Client: This site on bacterial NADPH-dependent 7-cyano-7-deazaguanine reductase combines a strand's exposed backbone, hydrophobic side chains and charges of both signs. How can a minibinder satisfy them all?

The target sequence is MPPIDDEPHGSRMIREARLEAIDNRRPDRDYTVHCTIPEFTCLCPRSGFPDFATLFIRYVPGPRCVELRSLKLYINGFRDRPVFHEDVVNVVLDDLVALLEPRYCEVVGDFNVRGNIHTVVRAVHRDPGWTGEPLPWWGMKVAQGDGFPPDGR

The starting binder is NLYEIEILGRDARTGEEVPINVTVTKDRGDYVIRVAQVVGNLEAEVFMRLRNFTKEQIREILRRLYASSQGFTFNEVVRRLEEIIEEVQ

The predicted pose of the binder on its target:
Amino acid sequence: MPPIDDEPHGSRMIREARLEAIDNRRPDRDYTVHCTIPEFTCLCPRSGFPDFATLFIRYVPGPRCVELRSLKLYINGFRDRPVFHEDVVNVVLDDLVALLEPRYCEVVGDFNVRGNIHTVVRAVHRDPGWTGEPLPWWGMKVAQGDGFPPDGR
Amino acid sequence: NLYEIEILGRDARTGEEVPINVTVTKDRGDYVIRVAQVVGNLEAEVFMRLRNFTKEQIREILRRLYASSQGFTFNEVVRRLEEIIEEVQ
Repeated sequence: MPPIDDEPHGSRMIREARLEAIDNRRPDRDYTVHCTIPEFTCLCPRSGFPDFATLFIRYVPGPRCVELRSLKLYINGFRDRPVFHEDVVNVVLDDLVALLEPRYCEVVGDFNVRGNIHTVVRAVHRDPGWTGEPLPWWGMKVAQGDGFPPDGR
Repeated sequence: NLYEIEILGRDARTGEEVPINVTVTKDRGDYVIRVAQVVGNLEAEVFMRLRNFTKEQIREILRRLYASSQGFTFNEVVRRLEEIIEEVQ
């Protein structure tokens, strides 16, 4: 049977979505960018079945901001990759930090409950020379089965 | 914190010895295990909410994790913890 995608492509050369950056036009300010990816999907390395999560990305830009279409394509590239929960969150963080050189960057993966276990993974990078603080999440607390982010306490 | 242990971990990037902290709290009847490591400007943590576990199961999980995870990276500790949780329940 032919593949579901019959669209003729010039090549299959790069499904590998690459993060792209744009210049930060206000490097004189410490502002916080929030991105939510509500339907993040990857594969469980043990079972091969999909793992589902909401990813939360929050950063204080240095010289560059992420170009949002490229972020969407990059994230979609994980749908067929076997990765552990903590690995994927850290990989996303590392790729964002390398591209953006942010003052602060945080990635949180709030994974769907499997069995009796709800797992949340958080990874943070802070530029050593930066003394500021990002704007707070709405009173961030670790999700303990009640969703993420918390309601402001 | 109800319980707290420290594993002699290592930094996956350099191999240097860096502690990994494991803490347990109880929230609305469930135990929450936190695994955390700080390496310079990088912070990582995992929270696992465990429903329908007993205090004795939690103590056994921590005992086995401590005994079997020395020298591990953060990711290796998290994976070992997941294995132990499945074996105990």

Consultant: Every structure and outcome here is computed, and no affinity is measured. The binder's fourth strand and its flanking loops pair with the backbone of target Asn116 through Arg126, while its second helix meets target Arg46, Glu86, Asp87 and Ile117. Each mutant is compared with the parent sequence, the best design so far.

Client: What happens with Glu45Pro and Glu86Arg in the binder?

Consultant: The model finds this mutant far less likely to bind, and cannot place it reliably. Binder Glu45 makes backbone hydrogen bonds and a salt bridge with target Arg122, and binder Glu86 pairs with target Arg46. Proline lacks the amide hydrogen for strand pairing, and arginine would face a like charge, so either could be responsible.

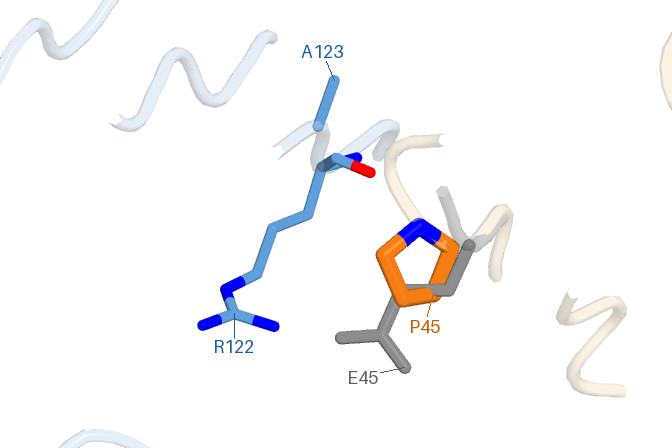
Glu45Pro is overlaid on the parent's pose near target Arg122 and Ala123, with the old side chain gray, the new one orange and target residues blue. In every panel, a dashed line is a polar contact in that particular model; the text goes by what most predictions agree on, which may be fewer bonds.

Client: And Arg13Trp with Glu45Ala?

Consultant: Predicted binding becomes less likely. Tryptophan loses the binder loop's salt bridge to target Asp94. Alanine keeps the backbone pairing with target Arg122 but gives up the packing and salt bridge.

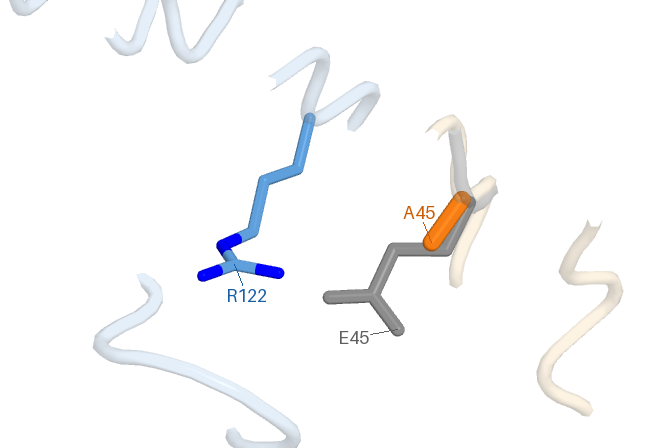
Glu45Ala is shown beside target Arg122.

Client: What about Glu45Trp with Arg49Ala?

Consultant: This one is much less likely to bind, by the model. Both positions pair with the target's backbone, at Arg122 and His118, but the mutant has no dependable pose, so the cause is unclear.

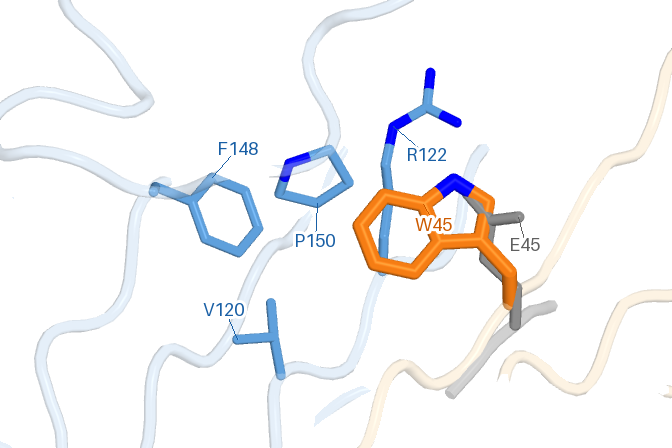
Glu45Trp appears with target Val120, Arg122, Phe148 and Pro150.

Client: Ala44Gly and Arg49His?

Consultant: The prediction hardly moves, so the parent sequence stays. Glycine, like alanine, only grazes the target. Histidine preserves the backbone pairing with target His118 and also packs against it.

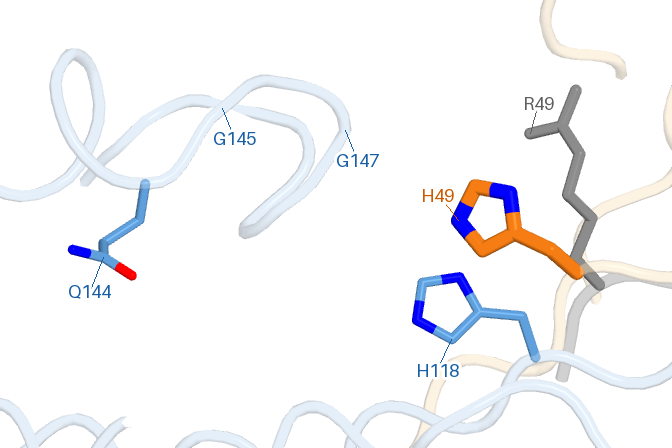
Arg49His is drawn with target His118, Gln144, Gly145 and Gly147.

Client: How do Arg13Glu and Phe47Ser fare?

Consultant: They make binding less likely in the model. The salt bridge to target Asp94 disappears, while serine retains the backbone pairing with target Val120. The lost charge pair may matter, as may trading an aromatic ring for a small polar group.

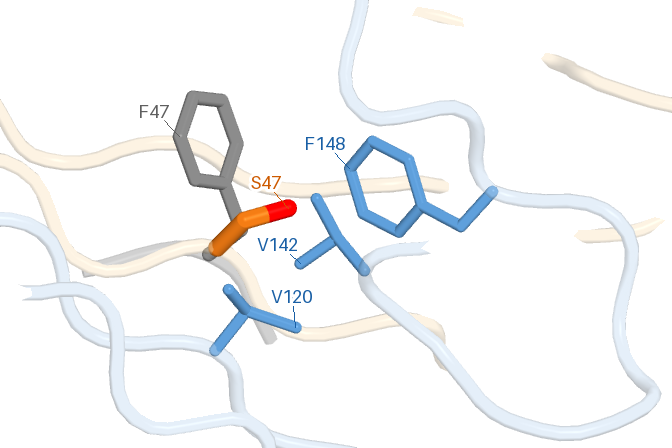
Phe47Ser is shown near target Val120, Val142 and Phe148.

Client: And Phe47Trp with Glu82Arg?

Consultant: This mutant is more likely to bind, by the model, and becomes the parent sequence. Tryptophan keeps the pairing with target Val120, and its larger ring packs against target Phe148. On the binder's helix, arginine turns a repulsion with target Glu86 into a salt bridge. Binder Gln89 also gains a hydrogen bond to the backbone of target Gly115. Either mutation could account for the gain.

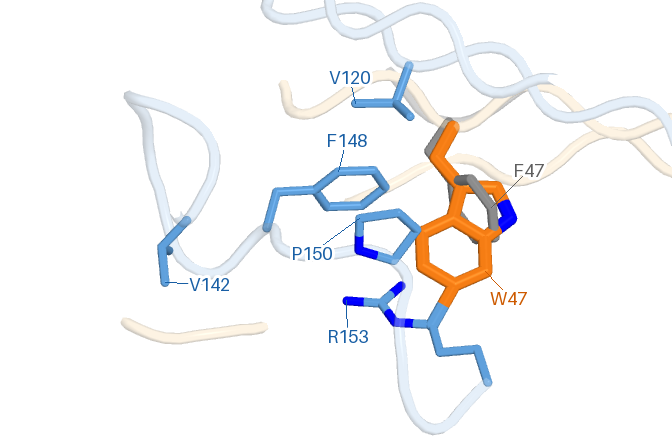
Phe47Trp appears among target Val120, Val142, Phe148, Pro150 and Arg153.

Client: What of Leu50Met, Val78Ala and Glu83Ile?

Consultant: Binding is predicted to be about as likely, and none is kept. Methionine still rests on target Ile117, alanine on target Glu86, and position 83 remains peripheral. New packing by binder Arg51 and Phe53 may offset losses that include binder Arg82's salt bridge.

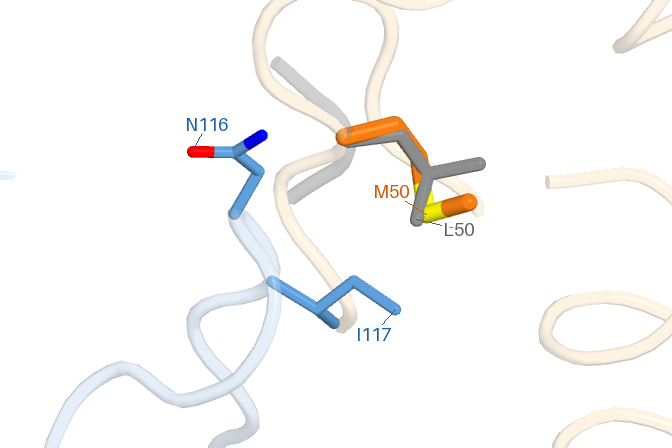
Leu50Met is shown beside target Asn116 and Ile117.

Client: Glu45Val with Ile85Leu?

Consultant: The predicted chance of binding rises, and both mutations join the parent sequence. Valine gives up the salt bridge to target Arg122 but keeps the backbone pairing, and its branched shape generally suits strands. Leucine covers target Ile117 as isoleucine does. Elsewhere, binder Arg28 gains a hydrogen bond to the backbone of target Asp146, and binder Arg51 packs on target Asn116. The lost salt bridge seems dispensable.

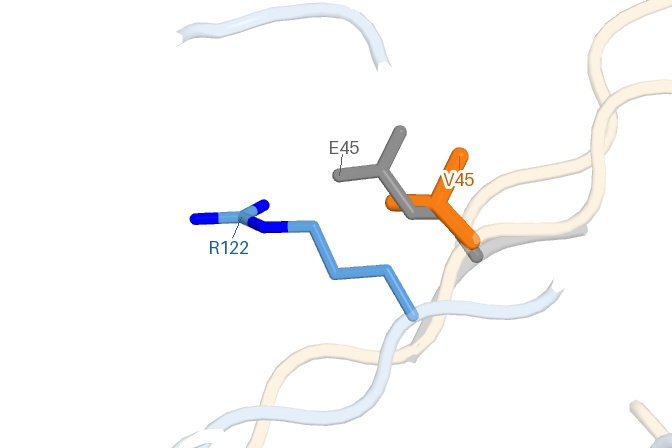
Glu45Val is drawn next to target Arg122.

Client: And Leu42Lys, Arg49Tyr and Asn52Thr?

Consultant: The model sees little difference, so the parent sequence stands. Lysine adds a salt bridge to target Asp94. Tyrosine packs on target His118 but loses arginine's contacts with target Asp146 and Phe148, so the changes may cancel. Position 52 stays marginal.

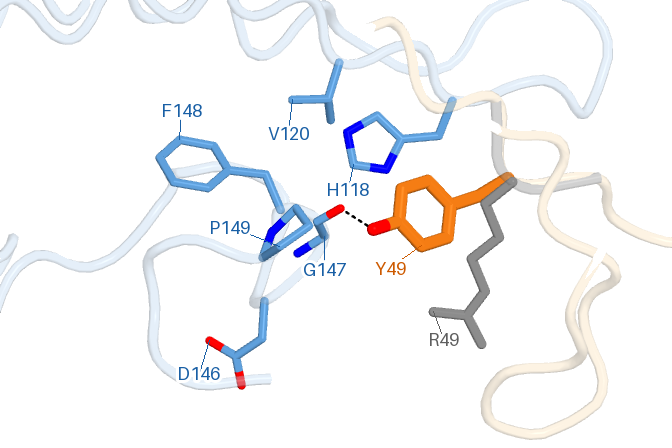
Arg49Tyr appears with target His118, Val120, Asp146 and Phe148.

Client: What about Arg28Met, Glu43Asp and Asn75Asp?

Consultant: Together they are far less likely to bind, by the model. Methionine loses touch with target Asp146. The shorter Asp43 drops the salt bridge that binder Glu43 now makes with target Arg122. Binder Asp75 replaces a hydrogen bond to target Asp87 with a like-charge encounter. All three plausibly contribute.

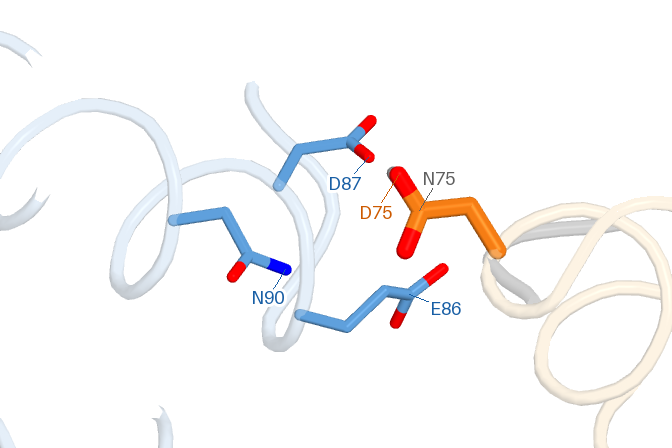
Asn75Asp is shown near target Glu86, Asp87 and Asn90.

Client: Leu50His and Arg51Glu?

Consultant: Binding becomes much less likely in the prediction, despite a new salt bridge from binder Glu83 to target Arg46. Histidine puts a polar ring against hydrophobic target Ile117, and glutamate loses the backbone pairing and packing with target Asn116. This end of the strand probably loosens.

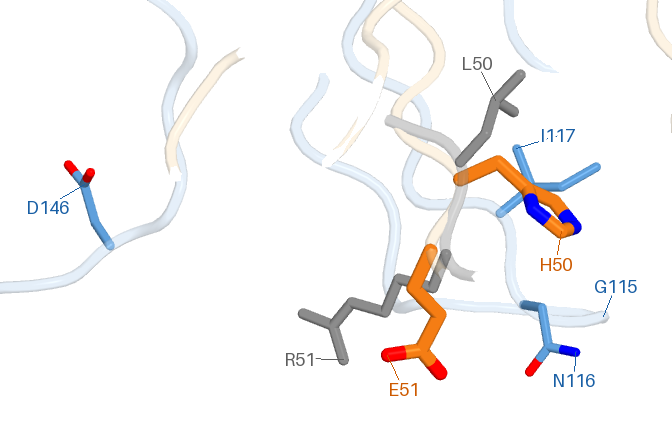
Leu50His and Arg51Glu are drawn with target Gly115, Asn116, Ile117 and Asp146.

Client: How about Met48Val with Asn75Thr?

Consultant: The model rates this mutant less likely to bind. Methionine packs against target Ile117 and Thr119, which the shorter valine only brushes. Threonine stays against target Glu86 but loses the hydrogen bond to target Asp87. Reach may matter at both positions.

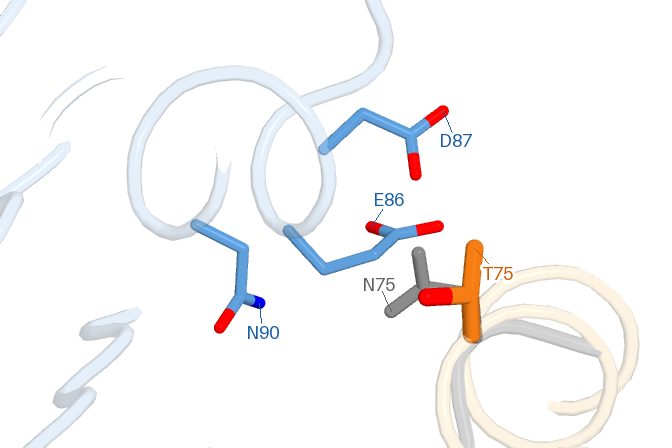
Asn75Thr appears beside target Glu86, Asp87 and Asn90.

Client: And Arg28Ser with Glu43Arg?

Consultant: The predicted likelihood of binding falls sharply. Serine loses the contact with target Asp146. Binder Arg43 still pairs with the backbone of target Val124, but sets a positive charge by target Arg122, presumably turning attraction into repulsion.

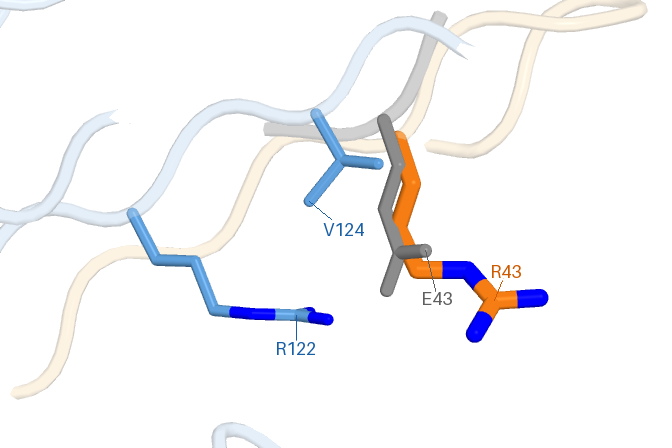
Glu43Arg is shown with target Arg122 and Val124.

Client: Glu43Ile and Arg49Glu?

Consultant: This pair is far less likely to bind, according to the model. Isoleucine packs on target Val124 but cannot bridge to target Arg122. Glutamate loses arginine's contacts with target Asp146 and Phe148. Since tyrosine also loses those without predicted harm, suspicion falls on the missing acid at 43 or the new one at 49.

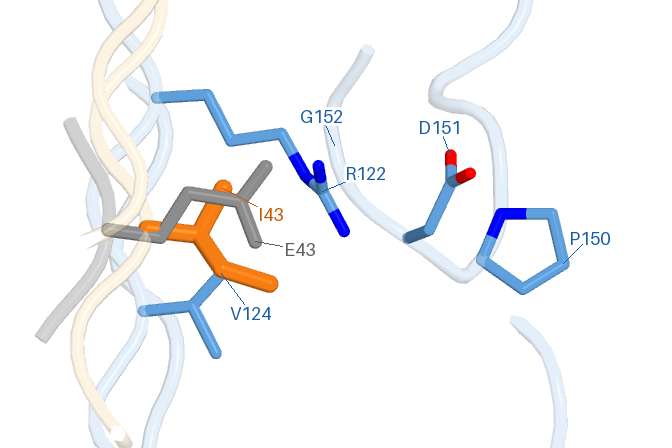
Glu43Ile is drawn near target Arg122, Val124 and Pro150.

Client: What do Ile20Val, Ala44Gln and Arg51Phe do?

Consultant: They make the binder more likely to bind, by the model, and all enter the parent sequence. Glutamine reaches target Asn90 with a hydrogen bond, where alanine only grazes it. Phenylalanine keeps the backbone pairing with target Asn116 and extends the packing to target Val113 and His118. Position 20 has no lasting target contact, and binder Leu42 leaves target His125. The new contacts are plausible causes, though no mutation is isolated.

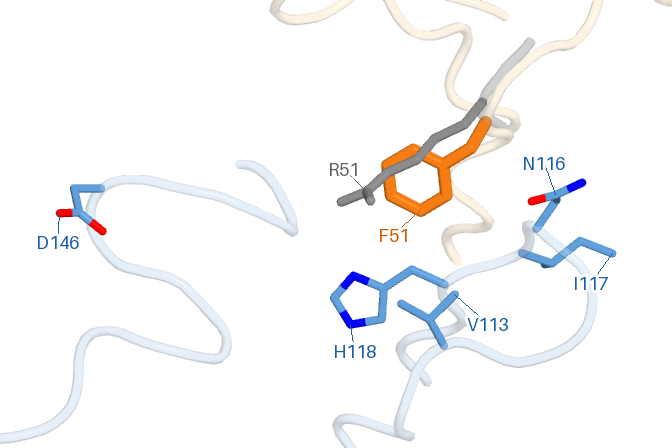
Arg51Phe appears among target Val113, Asn116, Ile117 and His118.

Client: And Arg34Glu with Asn41Pro?

Consultant: Predicted binding is essentially unchanged, and neither is kept. Position 34 loses only a faint contact with target Arg153. Proline, here in a loop, preserves the backbone hydrogen bond to target Arg126, presumably through its carbonyl, and packs on target His125 and Pro128.

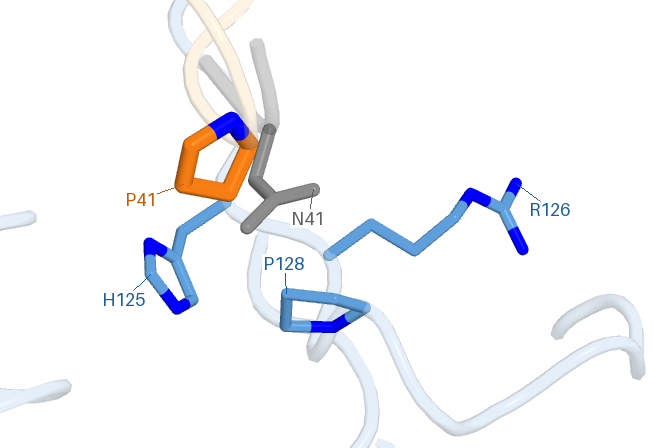
Asn41Pro is shown with target His125, Arg126 and Pro128.

Client: What about Val45Trp and Arg82Asp?

Consultant: The mutant is less likely to bind, by the model. Tryptophan packs on target Val120, Arg122, Phe148 and Pro150, but binder Val32 and Arg49 lose target Phe148 and binder Trp47 loses target Arg122, suggesting crowding. Aspartate also swaps the salt bridge to target Glu86 for a like charge.

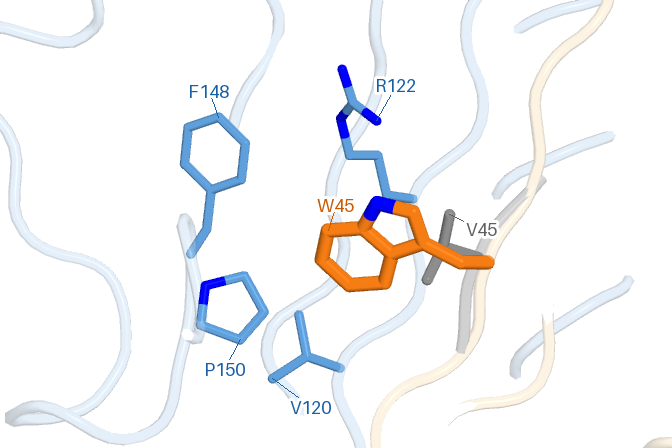
Val45Trp is drawn with target Val120, Arg122, Phe148 and Pro150.

Client: Asn52Leu and Glu86His?

Consultant: The model finds binding about equally likely, so the parent sequence stays. Position 52 still just skims target Asn116. Histidine gives up the salt bridge to target Arg46, and some packing on target Phe148 goes, yet neither loss appears costly.

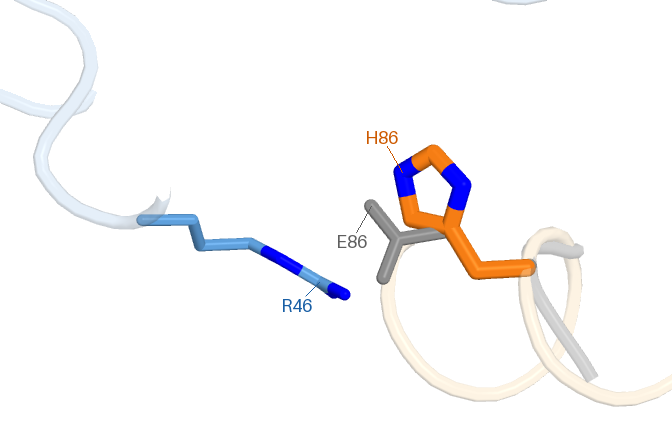
Glu86His appears beside target Arg46.

Client: Which design comes out best?

Consultant: The one carrying Ile20Val, Ala44Gln, Glu45Val, Phe47Trp, Arg51Phe, Glu82Arg and Ile85Leu. By the model, it is far more likely to bind than the starting design, with a confidently predicted interface.

Its sequence is NLYEIEILGRDARTGEEVPVNVTVTKDRGDYVIRVAQVVGNLEQVVWMRLFNFTKEQIREILRRLYASSQGFTFNEVVRRLREILEEVQ

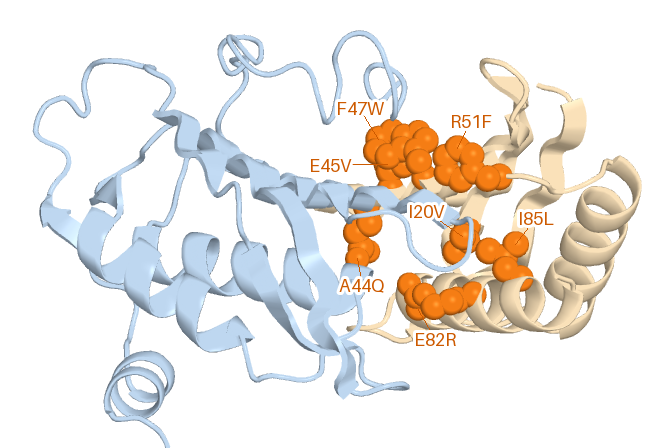
The final complex shows the target in pale blue and the binder in pale orange, with side chains that differ from the start as orange spheres.

Client: So what does this target want from a binder?

Consultant: The predictions favor unbroken backbone pairing from binder positions 41 to 51, with glutamate at 43 for target Arg122, glutamine at 44 for target Asn90 and a compact valine at 45. They favor aromatics at 47 and 51, against target Phe148 and His118 respectively, and hydrophobic side chains at 48, 50 and 85 around target Ile117. Facing target Glu86 and Asp87, the binder's helix does best with asparagine at 75 and arginines at 79 and 82.

With the caution that mutations come in groups, the predictions disfavor proline or tryptophan at 45, losing glutamate at 43 or arginine at 13 or 28, shortening 48, a polar ring at 50, and acids at 49, 51, 75 or 82.